Changing a minibinder against a Rhizobiaceae cupin

The starting design is a 63-residue minibinder whose beta strands lie against a helical stretch of its target, a cupin from Rhizobiaceae.

Target sequence: MASESQSIVLGPDGGRRYDMGAIQAVFKADGPETQGRFSISEWWVEARHEGPGAHKHDDNDEIFYVIEGAASILVGDAWHQMAKGSICVIPRGTMHDFRNASTSRMGLLNVFVGGPFEEMMPAIVDWYCDNPAKRLD

Starting binder: MEREKFRFSSKEELREFLKEVPEEYAVVVEIEDGTLYYILPPGNVEFPSEGEFTALVVRRERR

The binder's strands cover the target's Phe117, Met120, Ala123, Ile124 and Trp127. At one end of this nonpolar patch, binder Arg3 and Lys5 form salt bridges with target aspartates; at the other, binder Arg60 and Arg62 pair with the target's Glu119. All structures and binding changes here are computed predictions, not measurements. Each step mutates the current lead, the best binder so far.

The first step puts valine in place of Arg3, which pairs with the target's Asp126 and Asp130, and methionine in place of Leu56, which rests on the target's Asp126 and Trp127. Which is predicted to bind more tightly, this variant or the current lead? The lead is. The variant cannot be placed reliably on the target. Valine cannot form salt bridges, a plausible cost, though the more flexible methionine may also contribute.

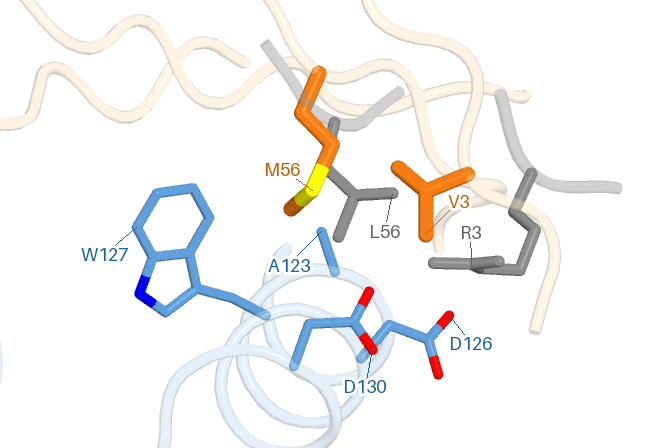
Valine 3 and methionine 56 near target Asp126, Trp127 and Asp130, with old side chains gray, new ones orange and target residues blue. Throughout, dashed lines are the polar contacts of just the one model drawn; a bond that most other predictions lack is treated as absent in the text.

Next, tyrosine replaces Val28, which sits against the target's Ala123 and Trp127, and serine replaces Tyr37, which grazes the target's Met95. True or false: the binder is no longer predicted to bind as well. True, and by a wide margin. No dependable binding position emerges. Tyrosine may be too large for valine's space, but the serine's effect cannot be separated out.

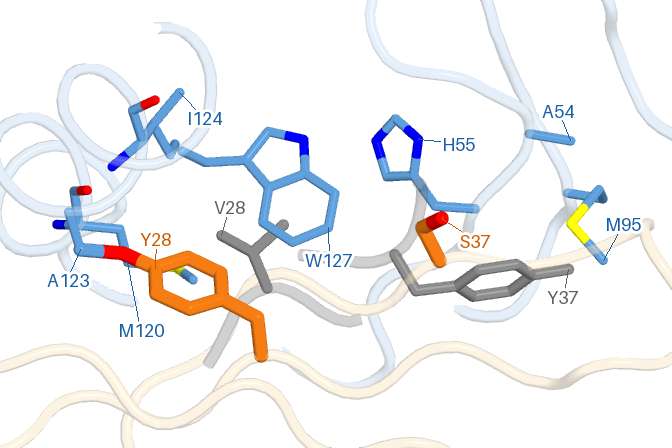
Tyrosine 28 and serine 37 with target Met95, Ala123 and Trp127.

Consider tyrosine in place of Arg3, glutamate in place of Tyr38 and threonine in place of Leu40. Arg3 holds the target's aspartates, Tyr38 meets its Phe117, Met120 and Ile124, and Leu40 meets its Glu119 and Met120. True or false: these mutations are expected to favor binding. False; they strongly disfavor it, and the complex becomes uncertain. Putting a charge against a nonpolar patch is probably costly, as may be losing the salt bridges or the leucine.

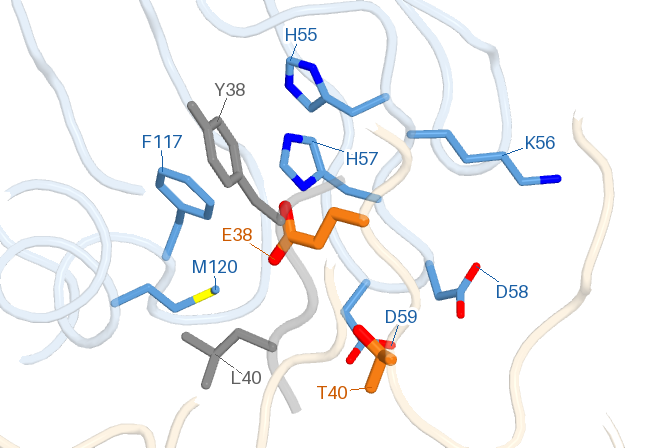
Glutamate 38 and threonine 40 with target His55, His57, Phe117 and Met120.

Ala26 touches the target's Met120, while Glu61 hydrogen-bonds to the target's Tyr18 and lies along its Glu119 and Pro122. How would aspartate in place of Ala26, with arginine in place of Glu61, change the modelled interaction? It would weaken it greatly, leaving no trustworthy arrangement. A carboxylate beside methionine is a likely problem, although this step does not isolate it.

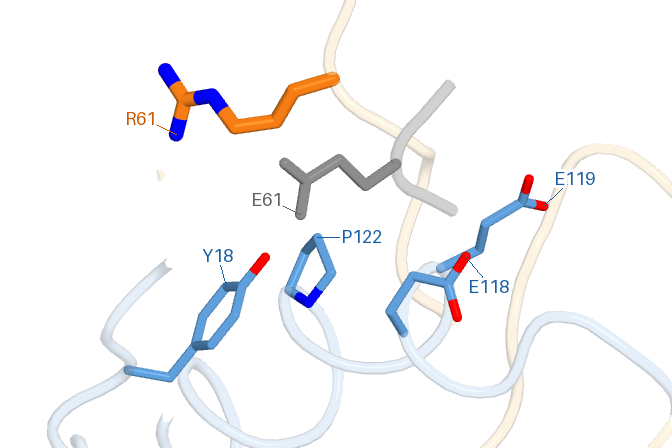
Arginine 61, overlaid on the earlier pose, with target Tyr18, Glu119 and Pro122.

Another step combines histidine in place of Tyr37, isoleucine in place of Leu56 and arginine in place of Glu61. The old residues lie by the target's Met95, Trp127 and Tyr18, respectively. What is the predicted consequence? Sharply reduced binding, with the binder's position unresolved. Isoleucine branches closer to the backbone than leucine and may fit poorly against the tryptophan, but any of the three could be responsible.

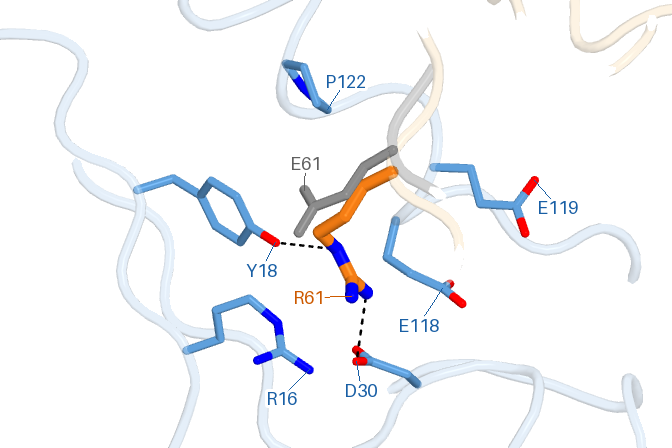
Arginine 61 with target Arg16, Tyr18, Asp30 and Glu119.

Now take histidine in place of Leu40, beside the target's Glu119 and Met120, and isoleucine in place of Leu56, beside its Asp126 and Trp127. Does the variant or the lead bind more tightly in the prediction? The lead, by far. The variant has no convincing fit. Both mutations disturb leucines on the target's helical face, suggesting that shape or nonpolar character matters at one or both.

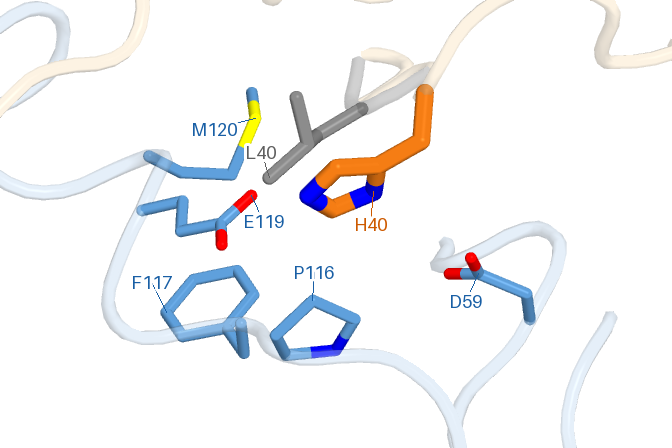
Histidine 40 with target Pro116, Phe117, Glu119 and Met120.

The following step has glutamate in place of Tyr37, phenylalanine in place of Tyr38 and glutamine in place of Arg63. Tyr37 skims the target's Met95, Tyr38 covers its Phe117, Met120 and Ile124, and Arg63 has no lasting contact. True or false: predicted binding now falls short of the lead's. False; it improves, and all three mutations enter the lead.

Phe38 keeps the old contacts and adds the target's Pro52 and His55. Glu37 also meets that histidine, while Gln63 reaches the target's Pro32 and Leu40 its Pro116. Shedding the hydroxyl may let the ring at 38 settle into nonpolar surroundings, though the credit belongs to the set.

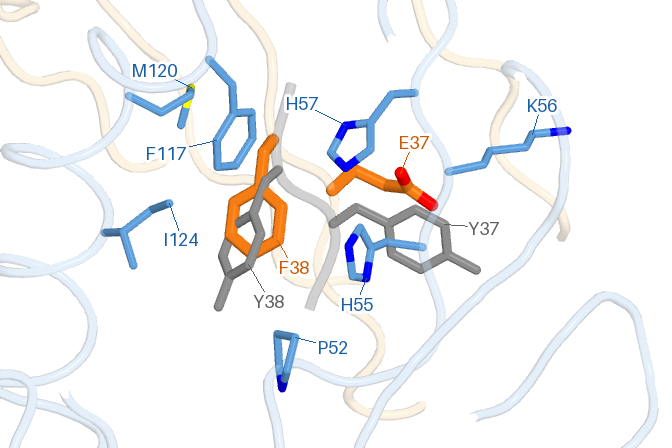
Phenylalanine 38 and glutamate 37 with target Pro52, His55, Phe117, Met120 and Ile124.

Glutamate then replaces Arg15, a helix residue with no steady target contact, and leucine replaces Glu61, the loop residue bonded to the target's Tyr18. True or false: this pair should favor binding in the model. True, and both are carried forward. Leu61 gives up the tyrosine bond but lies against the target's Glu118, Glu119 and Pro122, keeping a backbone hydrogen bond to Glu119. Glu15 makes no contact, and Leu40 slips off the target's Pro116. Removing a negative charge beside two target glutamates may explain the gain.

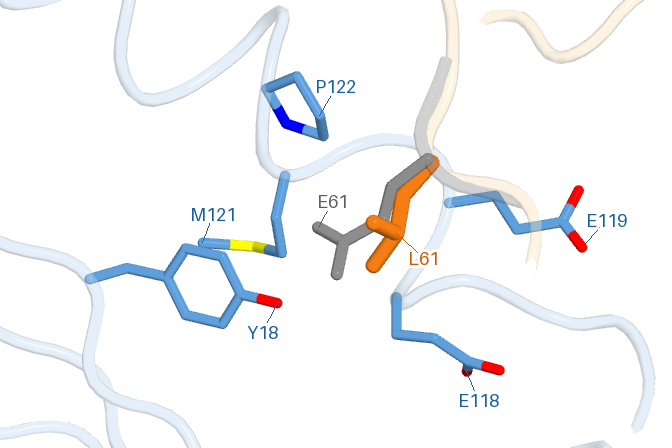
Leucine 61 with target Tyr18, Glu118, Glu119 and Pro122.

Ala26 still meets the target's Met120, and Glu37 now brushes the target's Lys56. How would valine in place of Ala26 and aspartate in place of Glu37 alter the predicted interaction? They would weaken it severely. No reliable complex results. Both replacements for Ala26 have been larger and both came in poor variants, hinting at limited room, but neither was tested alone.

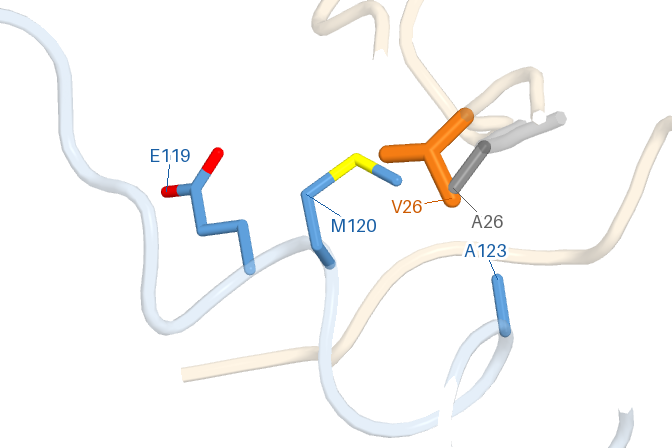
Valine 26 with target Glu119, Met120 and Ala123.

A single mutation puts alanine in place of Ile31, a strand residue with no stable target contact. What is the expected effect on binding? It is enhanced, and Ala31 joins the lead. The alanine makes no contact either, yet Leu36 gains contact with the target's His55 and a backbone hydrogen bond to its Lys56, while Glu37 forms a salt bridge with that lysine. The effect appears indirect: a smaller side chain may let the neighboring strand settle against the target's loop.

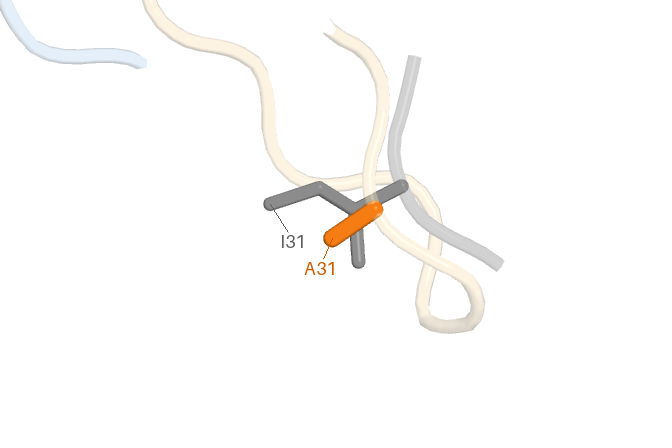
Alanine 31, with no target residue close enough to be drawn.

Try glycine in place of Arg59, which just reaches the target's Pro122, and phenylalanine in place of Arg60, which pairs with the target's Glu119. Which has the tighter predicted binding, variant or lead? The lead, by a long way. The variant's placement is uncertain. Phenylalanine cannot keep the salt bridge, and glycine may loosen the end of the strand.

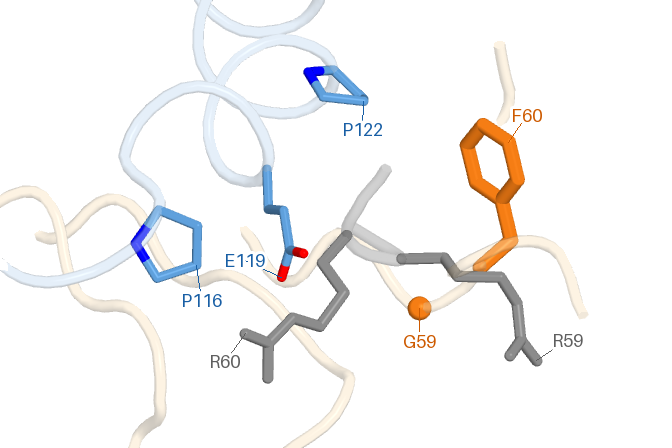
Phenylalanine 60 and glycine 59, overlaid on the earlier pose, with target Pro116, Glu119 and Pro122.

Three leucines change next, with lysine in place of Leu36, isoleucine in place of Leu40 and valine in place of Leu61. Leu36 touches the target's Pro52, His55 and Trp127, Leu40 its Glu119 and Met120, and Leu61 its Glu118, Glu119 and Pro122. True or false: the binder is expected to bind less well. True, much less well, and no clear binding mode remains. Lysine brings charge to a site among rings, a likely penalty, while the other two mutations change the shape of contacting side chains.

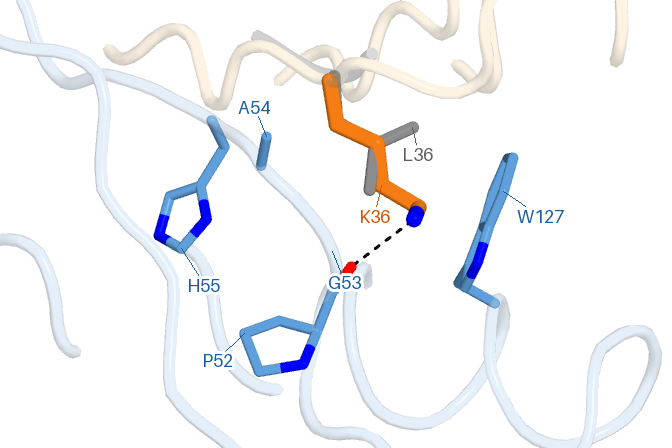
Lysine 36 with target Pro52, His55 and Trp127.

Glu20 lies in the binder's helix and makes no persistent target contact. True or false: serine in place of Glu20 is predicted to favor binding. False; binding is about the same, so the lead stands. Serine makes no contact either, consistent with a position outside the interface.

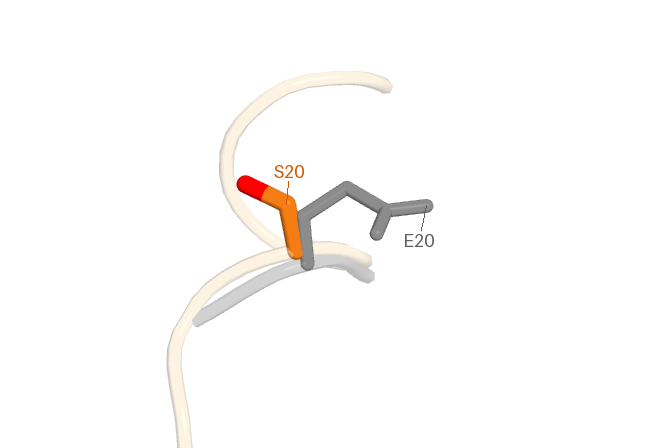
Serine 20, with no target residue near enough to show.

Met1, Glu30 and Pro41 lightly touch the target's Asp126, Trp127 and Asp59, respectively. How would lysine in place of Met1, valine in place of Glu30 and asparagine in place of Pro41 change the computed interaction? They would weaken it greatly, and the binder cannot be positioned with confidence. Such faint contacts do not explain so large a loss.

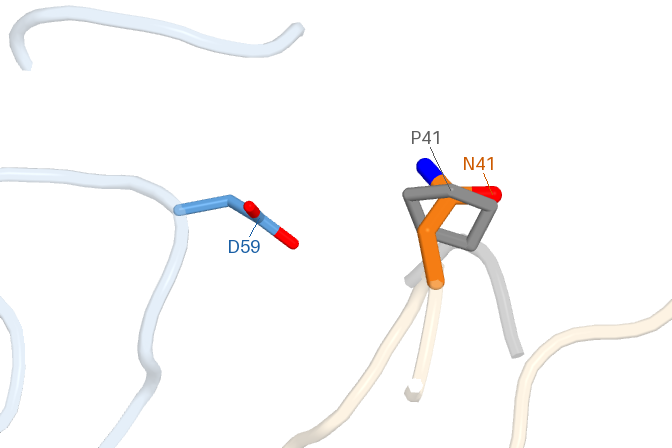
Asparagine 41, overlaid on the earlier pose, with target Asp59.

Serine in place of Glu20 returns, now with aspartate in place of the loop residue Glu46. Neither glutamate touches the target steadily. What follows for predicted binding? It is essentially unaltered, and neither mutation is kept. Asp46 forms a salt bridge and a backbone hydrogen bond with the target's Lys56, but Glu37 loses its own bridge to that lysine. One charge pair may simply substitute for another.

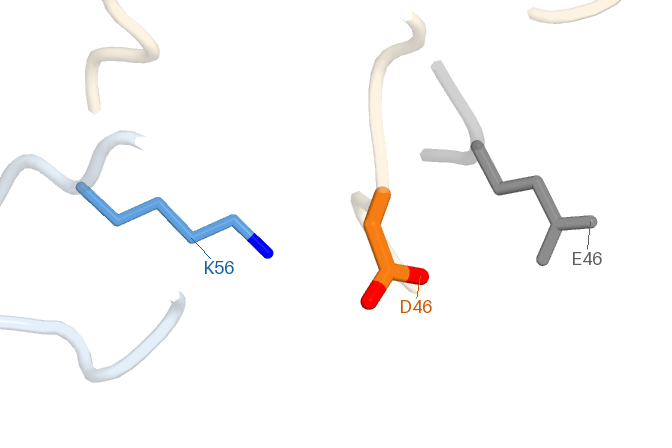
Aspartate 46 with target Lys56.

Glu37 pairs with the target's Lys56 but sits near the like-charged target Asp58, and Leu61 lies along the target's Glu118, Glu119 and Pro122. With phenylalanine in place of Glu37 and arginine in place of Leu61, is the variant or the lead predicted to bind more tightly? Neither; they look equivalent, and the lead stays.

Phe37 rests on the target's Lys56 without a salt bridge. Arg61 keeps the backbone bond to the target's Glu119 and adds bonds to its Tyr18 and Asp30, but approaches its positive Arg16. Binder Leu40 and Val45 also gain contacts. Gains and losses may cancel. Since arginine is tolerated here, the earlier losses involving it may have come from the accompanying mutations.

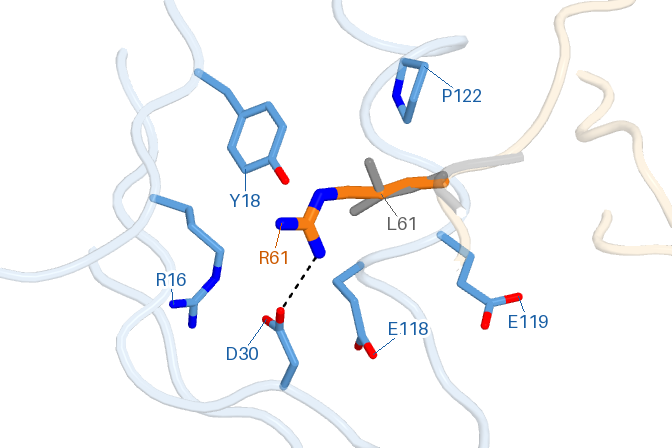
Arginine 61 with target Arg16, Tyr18, Asp30 and Glu119.

Now glycine replaces Pro41, which grazes the target's Asp59, and aspartate replaces Glu46, which has no steady contact. True or false: the binder no longer matches the lead in predicted binding. It does at least as well, so false; in fact it binds better, and both mutations are kept.

Gly41 has no lasting target contact. Asp46 makes a backbone hydrogen bond with the target's Lys56, and Glu37 again loses its salt bridge. Glu30 gains a hydrogen bond to the target's Trp127, and Leu40 regains the target's Pro116. Because Asp46 brought no gain alongside Ser20, glycine's flexibility may be what helps, alone or together with the aspartate.

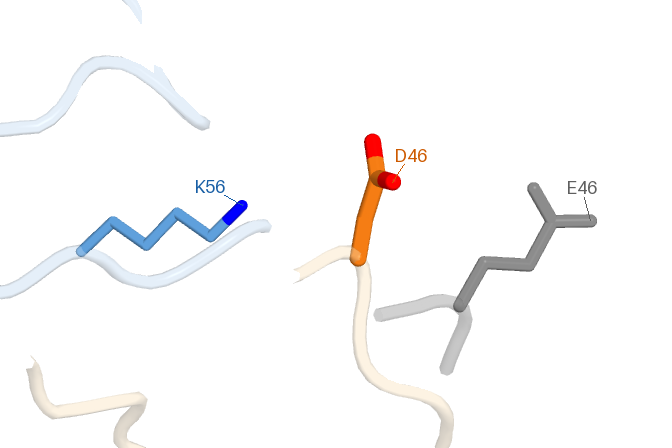
Aspartate 46 with target Lys56.

This variant is the best overall, with a confidently modelled interface and far better predicted binding than the start. It carries Glu15, Ala31, Glu37, Phe38, Gly41, Asp46, Leu61 and Gln63.

Final binder: MEREKFRFSSKEELEEFLKEVPEEYAVVVEAEDGTLEFILGPGNVDFPSEGEFTALVVRRLRQ

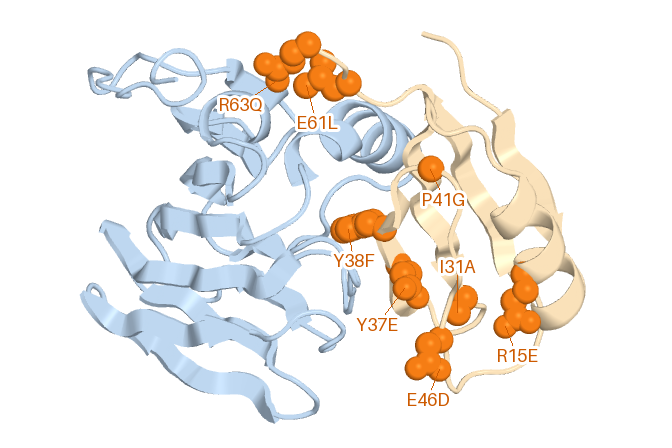
The final complex, with the target pale blue, the binder pale orange and side chains that differ from the start as orange spheres.

The predictions favor a nonpolar binder face over the target's Phe117, Met120, Ala123, Ile124 and Trp127: phenylalanine at 38, leucines at 36, 40 and 56, valines at 28 and 58, and alanine at 26. Binder residues 36, 38 and 46 also make backbone hydrogen bonds with the target loop around Lys56. At the edges, the favored design keeps positive Arg3 and Lys5 near the target's Asp126 and Asp130, and Arg60 and Arg62 near its Glu119. Position 61 accommodates leucine or, alongside Phe37, arginine, each preserving the backbone bond to the target's Glu119. Alanine at 31, and glycine at 41 paired with Asp46, appear to help the fit indirectly.

The predictions argue against charge at binder positions 26, 36 and 38, extra bulk at 26 and 28, reshaping the leucines at 40 and 56, and removing Arg3 or Arg60. These cautions all come from combined mutations, so each remains an inference.